# Side-Chain Edits on a Minibinder for a HicB Antitoxin

A tryptophan on a helix gives this site its character. Broad, aromatic and largely nonpolar, it offers a binder's side chains a wide surface to rest on. It belongs to the target, a HicB family antitoxin from a type II toxin-antitoxin system of Mesorhizobium.

Target sequence: MAGYRINVEPDDNGTLLITCPQLPIVVTFAEDEQGVRQHAVDAIETALASMIDDGEDVPRPDGQPGLVIDLPALTWLKLNLYWSLRDADITRAELARRLDWKRESVDRLFRLDHRSRLEQLEAAFSALGRTVEVDIRVAA

Starting binder, a 94-residue minibinder: MKSKRFPLNFAESEGKDLTEYIEELIKDFLGADEVRFAGFAKDPDDPNSELPGGAAPRYAVEKIENGKTVYYIALAFFVMEDNKLVLKIEIFKQ

Backbone model:
């Protein structure tokens, strides 16, 4: 439930400079306010994908107030899978053994640009001792 | 009042990403006519800015009730409950 905070400020070229405090590698630009969200999402997902591919820790959103950029729902599910893998201190090779899958099939689950099937994501969560449920309601 | 809790059903999600699945869940659950991802707001008075972790993604919902268009907002967010990853979808009538 959260997104990463961004900073938006004018730069010397008359465009808007976009940075992300929790993801220092994120530096991108938008031509105007209308393009800020799309460019921020693209840059954040690119940075997260690189960190995941390199086996780095990915910071969870810190919940601080500010201009928050939320990510696509599938991206959040894959981030939660990555955090679950690291919380369990399990390698991708070990996850592949638990699932009886090729390593490549496990690697695809952690590629943010791959439209992974929900069935495979669910199996991976289950192999890490977690279930995925939906709770839907009309609130007051 | 109206609520439902169930395992994420991969058989009903076949060929869909999670966003599409959530939109369909909202549509089916509420009997809505239109559901679409609507981003989120930075407004400090926004009720979802008081939730843990900041603002949540929103879905704009339209339903025709008694010949009138009624609007809802749905919020979708993950929480961890007793080793269960729960996708919570909370729907508010506007």
């Amino acid at each position: 439930m959260a997104g990463y905070r961004i900073n938006v400020e004018p730069d010397d070229n008359g465009t808007l400079l976009i940075t992300c405090p929790q993801l220092p590698i994120v530096v991108t630009f938008a031509e105007d306010e209308q393009g800020v969200r799309q460019h921020a999402v693209d840059a954040i997902e690119t940075a997260l994908a690189s960190m995941i591919d390199d086996g780095e820790d990915v910071p969870r959103p810190d919940g601080q107030p500010g201009l928050v950029i939320d990510l696509p729902a599938l991206t959040w599910l894959k981030l939660n899978l990555y955090w679950s893998l690291r919380d369990a201190d399990i390698t991708r090779a070990e996850l592949a053994r638990r699932l009886d899958w090729k390593r490549e099939s496990v690697d695809r689950l952690f590629r943010l640009d791959h439209r992974s099937r929900l069935e495979q994501l669910e199996a991976a969560f289950s192999a890490l001792g977690r279930t995925v449920e939906v709770d839907i309601r009309v609130a007051a | 009042m109206k609520s439902k809790r169930f395992p994420l059903n991969f058989a009903e999600s076949e060929g869909k990403d999670l966003t599409e699945y959530i939109e369909e869940l909202i549509k089916d659950f509420l009997g809505a006519d239109e559901v679409r991802f609507a981003g989120f707001a930075k407004d400090p008075d926004d009720p979802n800015s008081e939730l843990p972790g900041g603002a949540a993604p929103r879905y704009a919902v339209e339903k025709i009730e008694n010949g009138k268009t009624v609007y809802y907002i749905a919020l979708a967010f993950f929480v961890m409950e007793d080793n269960k990853l729960v996708l919570k979808i909370e729907i508010f009538k506007q």

The tryptophan is the target's Trp76. Near it on the helices lie the target's Leu77, Asn80, Trp83 and Leu118. Beside them runs a target strand, roughly Glu133 to Val138, whose backbone pairs with two binder strands, one near each end of the binder's chain. Charged target residues, among them Arg37, Arg115, Glu119 and Arg137, ring the site.

Each design below applies its edits to the reference, the best design so far. No laboratory measurement supports the structures or the outcomes; all are computed.

## Phe78 to Ala

Entered as a variant, the edit Phe78 to Ala is predicted to be destabilizing for binding. In the reference, Phe78, on a binder strand, packs against the target's Trp76 and Leu77. Ala78 keeps only the Trp76 contact. The likely reason is size: a methyl group covers far less nonpolar surface than a phenyl ring. The reference stands.

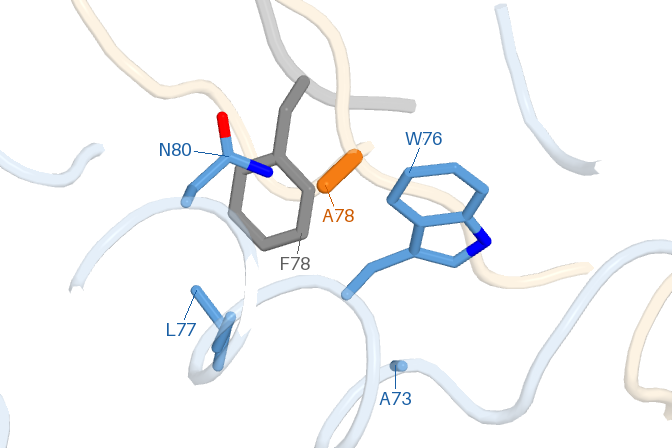
Close-up of the binder's Phe78 to Ala, with the old side chain gray, the new one orange, and the target's Ala73, Trp76, Leu77 and Asn80 blue. Throughout, dashed lines are the polar contacts of just the one model drawn; a bond that most other predictions lack is treated as absent in the text.

## Tyr59 to Phe and Leu85 to Gln

On this prediction, Tyr59 to Phe with Leu85 to Gln would make binding weaker. Residue 59 has no steady target contact before or after. Leu85, on a strand, packs on the target's Asn80, Phe125 and Val132 and pairs through its backbone with Thr131 and Glu133. Gln85 keeps only Asn80 and the Glu133 pairing. A polar side chain probably suits this greasy spot poorly, though the pair is not separated. The reference is unchanged.

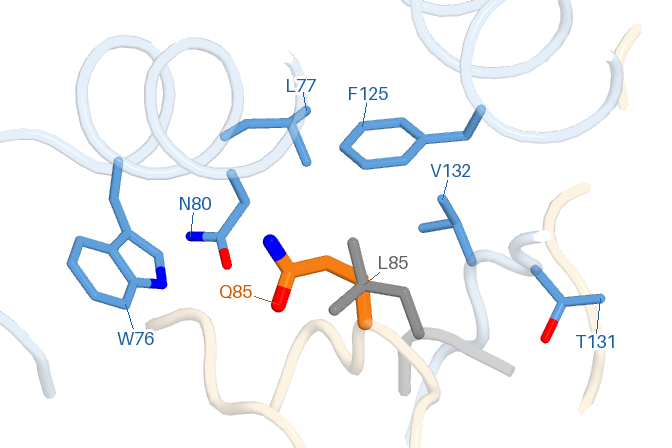
Close-up of the binder's Leu85 to Gln beside the target's Trp76, Leu77, Asn80, Phe125, Thr131 and Val132.

## Phe10 to Tyr and Leu85 to Glu

As far as binding the target goes, Phe10 to Tyr with Leu85 to Glu is predicted to be detrimental. Phe10, in a loop, rests on the target's Leu118; Tyr10 moves to Glu119 and Glu122. Glu85 loses the same contacts that Gln85 lost. A charge is probably no better placed there than a neutral polar group, but the two edits cannot be told apart. The reference stays.

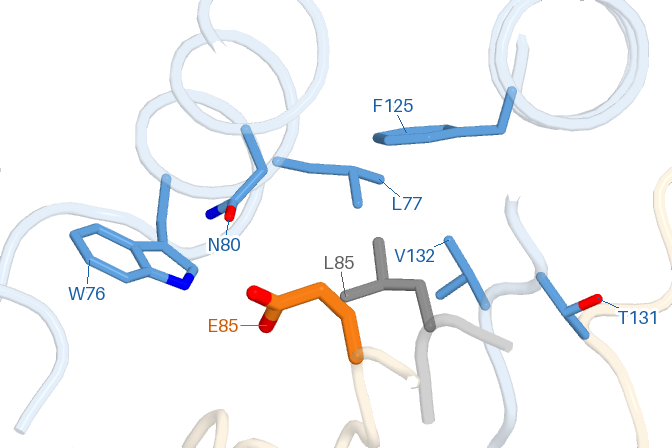
Close-up of the binder's Leu85 to Glu beside the target's Trp76, Leu77, Asn80, Phe125, Thr131 and Val132.

## Phe29 to Tyr and Phe78 to Met

A note on Phe29 to Tyr with Phe78 to Met: predicted binding goes down. Tyr29, on a helix, still packs on the target's Ile136 and Arg137, as Phe29 does. Met78, like Ala78 before it, keeps Trp76 but loses Leu77. The binder's Lys2 also gives up its backbone pairing with the target's Val138. The loss may lie at position 78, but this design doesn't isolate it. The reference holds.

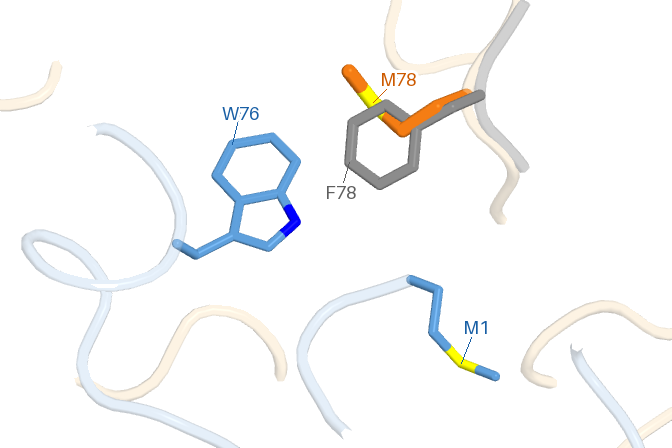
Close-up of the binder's Phe78 to Met, the old binder laid onto the new pose, with the target's Met1 and Trp76.

## Phe10 to Tyr and Asp17 to Arg

Binding is evaluated computationally for Phe10 to Tyr with Asp17 to Arg, which together hurt it. Tyr10 keeps the contact with the target's Leu118 this time. Asp17, in a loop, forms a salt bridge with the target's Arg115; Arg17 loses it and lies against Asp70 and Arg37, the latter of like charge. Reversing the charge is the probable cost, though Tyr10 may contribute. The reference is kept.

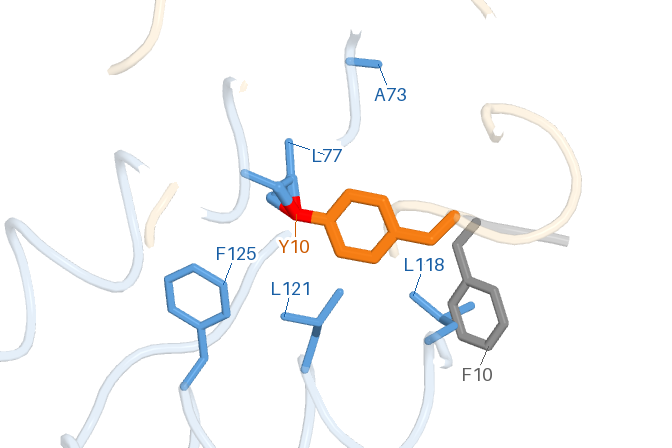
Close-up of the binder's Phe10 to Tyr, the old binder laid onto the new pose, with the target's Ala73, Leu77, Leu118, Leu121 and Phe125.

## Leu87 to Lys

As a variant entry, Leu87 to Lys carries a predicted verdict of strongly destabilizing for binding. Leu87 sits mid-strand, its backbone paired with the target's Glu133 and Asp135. With Lys87 the model settles on no reliable arrangement, so no new contacts can be read. Lysine has a backbone that could pair too, so the listed contacts don't explain the size of the loss. The reference remains.

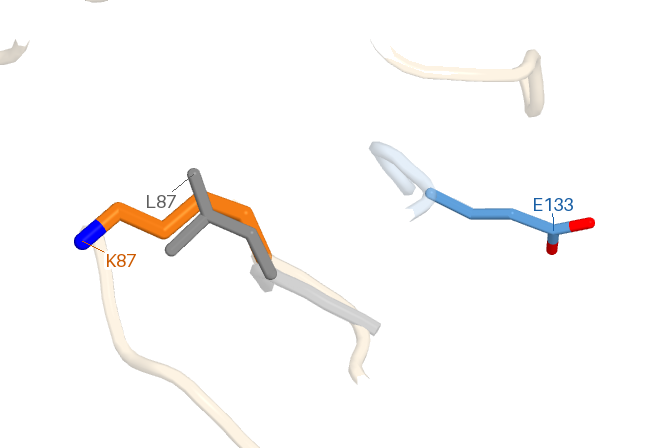
Close-up of the binder's Leu87 to Lys beside the target's Glu133.

## Tyr21 to Met and Leu25 to Lys

On this prediction, Tyr21 to Met with Leu25 to Lys would make binding weaker. Both positions lie on a binder helix. Tyr21 packs on the target's Leu118, which Met21 only grazes. Leu25 packs on the target's Val134; Lys25 loses that and makes slight contact with Ile136. Putting a charge among nonpolar residues probably hurts, but Met21 changes as well. The reference is retained.

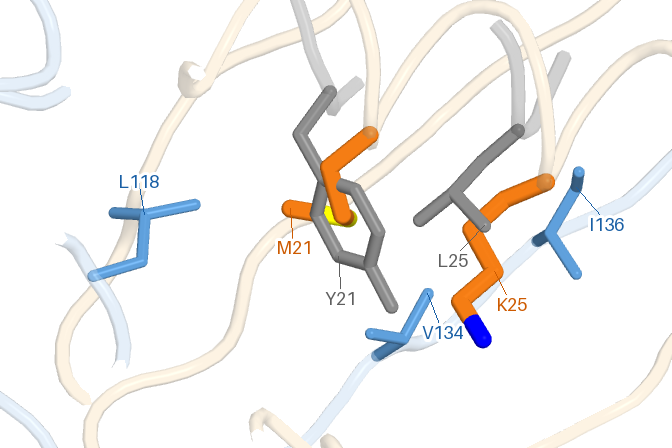
Close-up of the binder's Tyr21 to Met and Leu25 to Lys beside the target's Leu118, Val134 and Ile136.

## Leu8 to Phe and Leu51 to Met

As far as binding the target goes, Leu8 to Phe with Leu51 to Met is predicted to be about neutral. Phe8, in a loop, keeps its backbone pairing with the target's Val132 and its packing on Val132 and Val134, but leaves Leu118. Met51, also in a loop, gains the target's Leu67, where Leu51 has no steady contact. These gains and losses may roughly cancel. The edits are not carried forward.

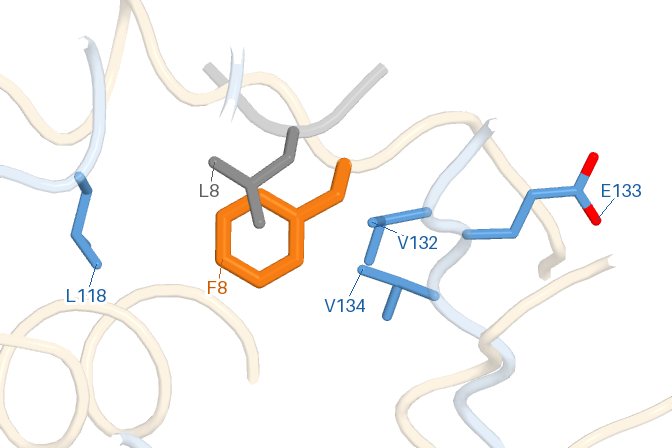
Close-up of the binder's Leu8 to Phe beside the target's Leu118, Val132, Glu133 and Val134.

## Phe10 to Leu

A note on Phe10 to Leu: predicted binding stays about where it is. Leu10 keeps the target's Leu118 and adds contacts with Glu119 and Glu122. One nonpolar side chain replaces another, which probably explains the small effect; the added contacts bring no visible gain. The reference keeps Phe10.

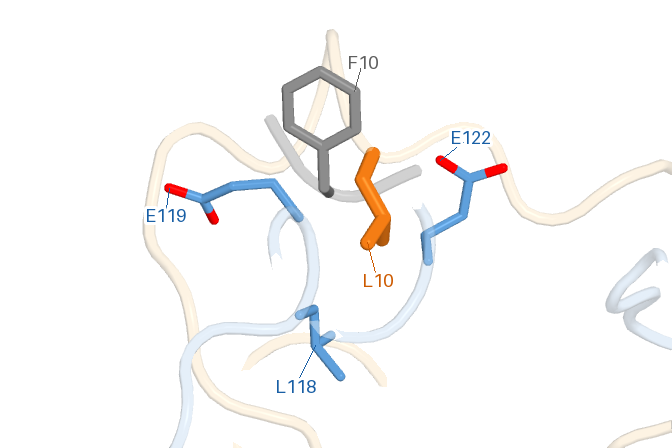
Close-up of the binder's Phe10 to Leu beside the target's Leu118, Glu119 and Glu122.

## Ala55 to Trp

Binding is evaluated computationally for Ala55 to Trp, which neither clearly helps nor hurts it. Ala55, in a loop, only grazes the target's Met1, while Trp55 packs on Leu67 and Ile69. Elsewhere the binder's Glu14 comes close to the target's Glu119, and that like-charge approach may offset some of the new packing. The reference keeps Ala55.

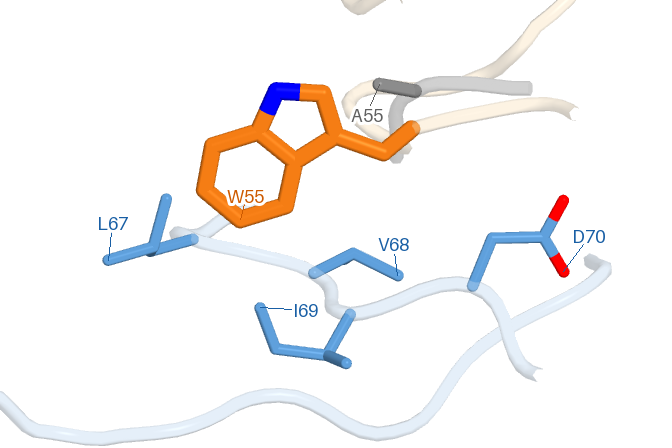
Close-up of the binder's Ala55 to Trp, the old binder laid onto the new pose, with the target's Leu67, Val68, Ile69 and Asp70.

## Phe29 to Asp and Leu87 to Ile

Entered as a variant, Phe29 to Asp with Leu87 to Ile is predicted to be strongly destabilizing for binding. The model again finds no dependable arrangement, so neither new side chain can be assigned contacts. Asp29 can't replace the nonpolar surface that Phe29 lays on the target's Ile136, which is a plausible cause. Ile87 is a milder change, but its share is unknown. The reference is untouched.

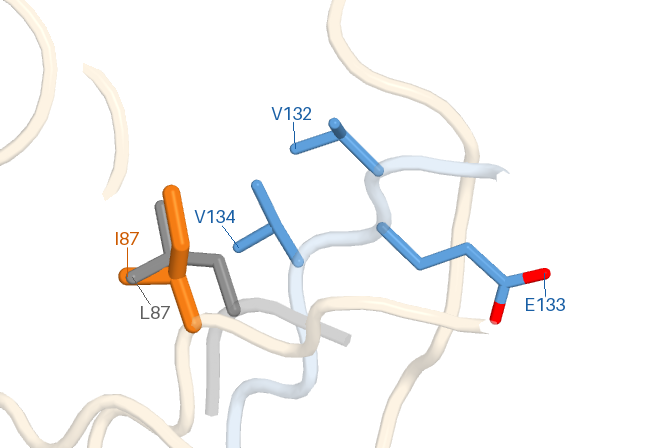
Close-up of the binder's Leu87 to Ile beside the target's Val132, Glu133 and Val134.

## Leu8 to Ile and Leu85 to Ala

On this prediction, Leu8 to Ile with Leu85 to Ala would make binding weaker. Ile8 keeps its contacts with the target's Val132 and Val134 but loses Leu118. Ala85 retains Asn80 and the backbone pairing with Glu133, losing Phe125, Val132 and the Thr131 pairing. Less nonpolar contact at both positions is a reasonable explanation, with the shares unresolved. The reference still has Leu8 and Leu85.

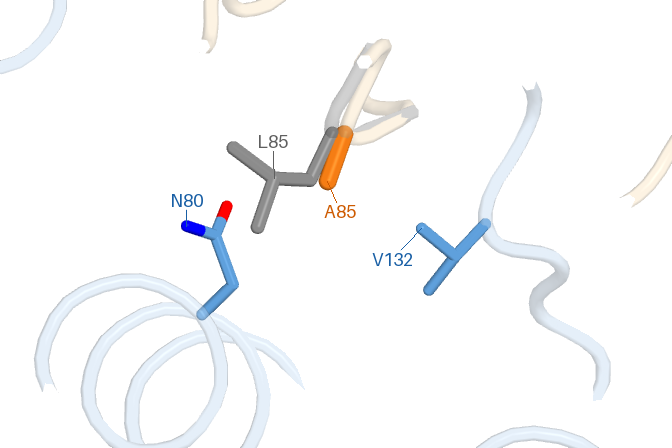
Close-up of the binder's Leu85 to Ala, the old binder laid onto the new pose, with the target's Asn80 and Val132.

## Asp43 to Asn and Met80 to Phe

As far as binding the target goes, Asp43 to Asn with Met80 to Phe is predicted to be beneficial. Residue 43, in a loop, has no steady target contact either way. Met80, on a strand, merely grazes the target's Arg130, whereas Phe80 packs on Ala2, Pro61, Trp76 and Trp83. An aromatic ring suits this nonpolar, tryptophan-rich patch, so Phe80 is the likelier contributor, though not proven alone. Both edits enter the reference.

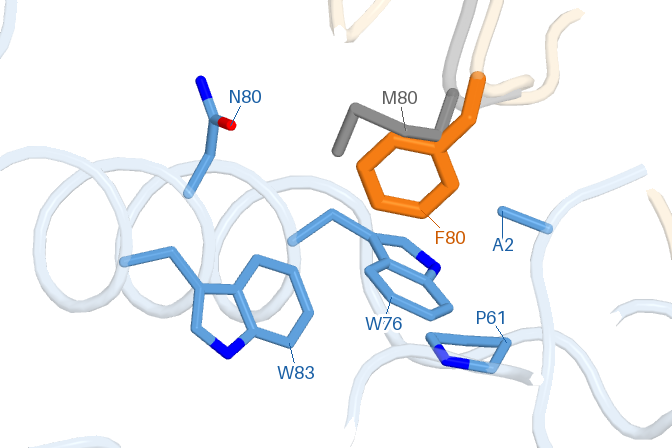
Close-up of the binder's Met80 to Phe, the old binder laid onto the new pose, with the target's Ala2, Pro61, Trp76, Asn80 and Trp83.

## Val86 to Asp and Lys88 to His

A note on Val86 to Asp with Lys88 to His: predicted binding goes down. Both sit on a binder strand. Val86 packs on the target's Glu133, which Asp86 scarcely meets; His88 gains packing on Asp135. Phe80 also loses the target's Ala2. An acid near Glu133 probably meets repulsion, but His88 can't be excluded as a cause. The reference stands.

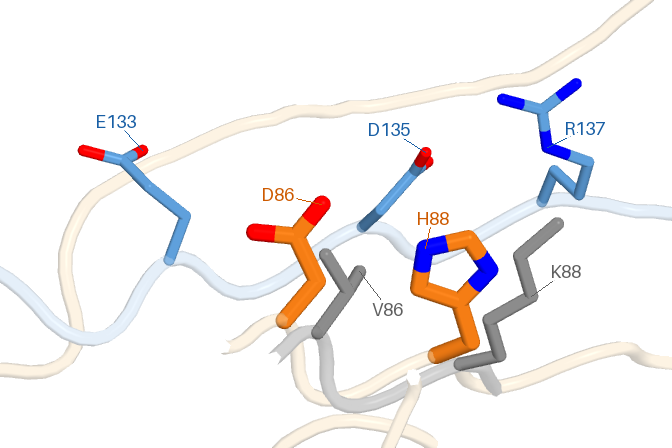
Close-up of the binder's Val86 to Asp and Lys88 to His beside the target's Glu133, Asp135 and Arg137.

## Leu8 to Trp and Phe80 to His

Binding is evaluated computationally for Leu8 to Trp with Phe80 to His, which together hurt it badly. Trp8 keeps its former contacts and adds the target's Leu77. His80 has no steady contact at all, giving up Ala2, Pro61, Trp76 and Trp83, and the whole binder shifts. Losing the Phe80 packing is the likelier cause, but Trp8 could also drive the shift. The reference keeps Leu8 and Phe80.

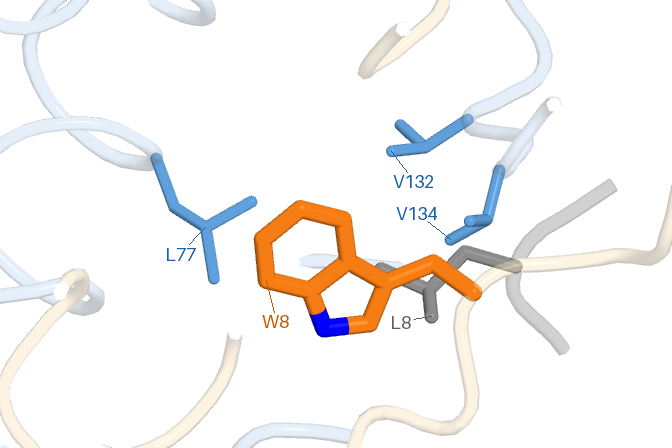
Close-up of the binder's Leu8 to Trp beside the target's Leu77, Val132 and Val134.

## Glu14 to Lys and Pro57 to Gln

As a variant entry, Glu14 to Lys with Pro57 to Gln carries a predicted verdict of stabilizing for binding. Glu14, in a loop, makes a backbone hydrogen bond to the target's Glu119, which Lys14 only grazes. Residue 57 makes slight contact at best. Elsewhere, the binder's Asn43 and Asp46 reach Met1, and Leu51 reaches Val36. Replacing a negative charge near Glu119 with a positive one may help, though the direct contacts don't show it. Both edits join the reference.

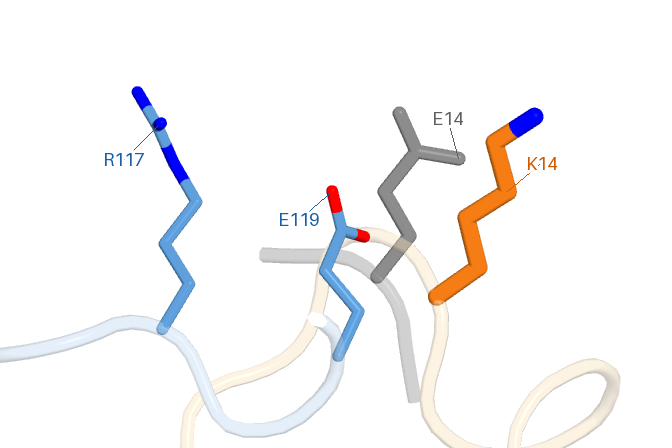
Close-up of the binder's Glu14 to Lys beside the target's Arg117 and Glu119.

## Ala55 to Val and Val86 to Pro

On this prediction, Ala55 to Val with Val86 to Pro would make binding much weaker. Ala55 now makes a backbone hydrogen bond to the target's Asp70 and packs on Asp70 and Leu71; Val55 keeps only the Asp70 packing. Pro86 scarcely meets Glu133. Proline generally fits poorly within a strand, a plausible cause, but the edits are not separated. The reference holds.

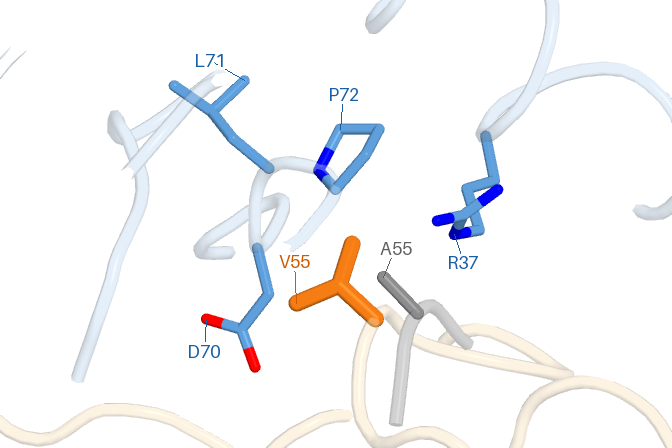
Close-up of the binder's Ala55 to Val beside the target's Arg37, Asp70, Leu71 and Pro72.

## Leu51 to Lys

As far as binding the target goes, Leu51 to Lys is predicted to be severely detrimental. Leu51 now packs on the target's Val36, Arg37 and Leu67 and makes a backbone hydrogen bond to Arg37. Lys51 has no steady contact, and Asn43 and Asp46 also leave Met1. A positive charge probably fits badly beside Arg37 and the nonpolar residues. The reference keeps Leu51.

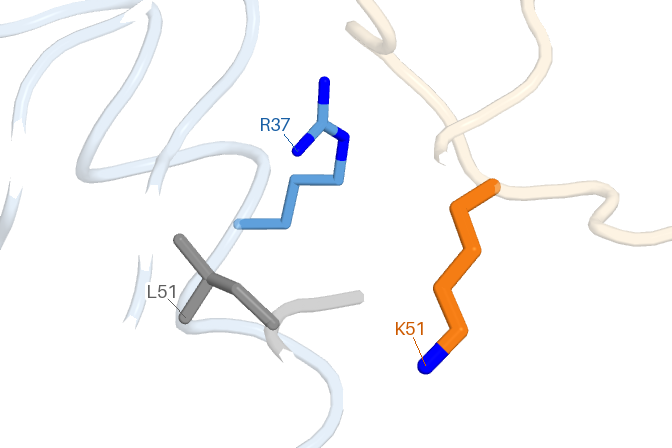
Close-up of the binder's Leu51 to Lys, the old binder laid onto the new pose, with the target's Arg37.

## Leu85 to Ala

A note on Leu85 to Ala, now made alone: predicted binding goes up. Leu85 packs on the target's Leu77 and Asn80 and pairs with Glu133. Ala85 packs on Trp76 instead and makes a backbone hydrogen bond to Asn80. Elsewhere, Asn43 gains a hydrogen bond to Asp70, and Asp45 one to the backbone of Met1. The smaller side chain may let the interface settle more closely. The same edit accompanied a loss earlier, but alongside Ile8 and before Phe80 was present. It enters the reference.

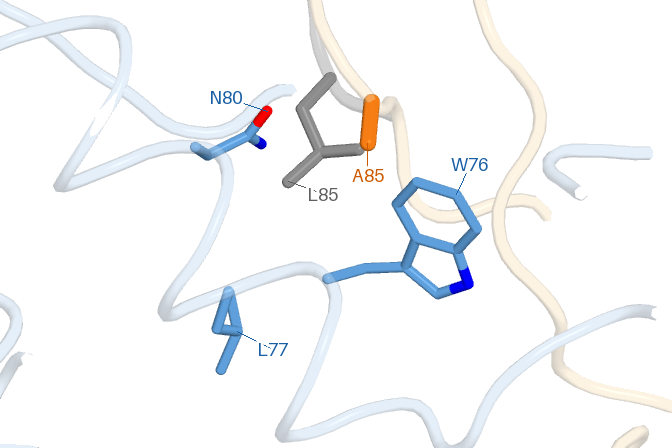
Close-up of the binder's Leu85 to Ala beside the target's Trp76, Leu77 and Asn80.

## The Finished Binder

Final binder sequence: MKSKRFPLNFAESKGKDLTEYIEELIKDFLGADEVRFAGFAKNPDDPNSELPGGAAQRYAVEKIENGKTVYYIALAFFVFEDNKAVLKIEIFKQ

This last reference is the best design overall, predicted to bind far better than the start. It carries Glu14 to Lys, Asp43 to Asn, Pro57 to Gln, Met80 to Phe and Leu85 to Ala.

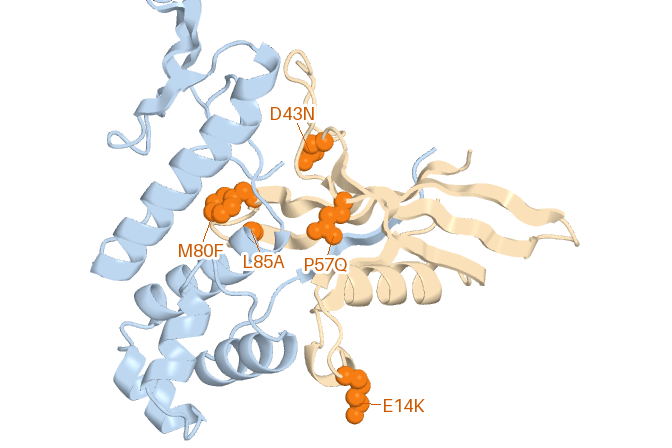
The whole final complex, target pale blue and binder pale orange, with the side chains that differ from the start as orange spheres.

## What This Target Wants from a Binder

The predictions favor a nonpolar core around the target's Trp76. Binder position 78 wants a large aromatic: Ala alone weakens predicted binding, and Met does so in a pair. Position 80 appears to want Phe, while His accompanies a large loss. Position 85 is best small in the final setting; Gln and Glu both appear in losing pairs.

At the loop near the target's Val36 and Leu67, position 51 wants a nonpolar side chain and should not be Lys. Position 10 tolerates Phe or Leu, while Tyr appears only in losing pairs.

Along the target's strand, backbone pairing by binder residues 2 to 8 and 87 to 91 carries much of the contact. Lys at 87 is best avoided, as probably are Asp or Pro at 86.

Charge should complement the rim: Asp17 faces the target's Arg115, and Lys14 lies near Glu119. The support for both comes from paired edits, so it remains tentative.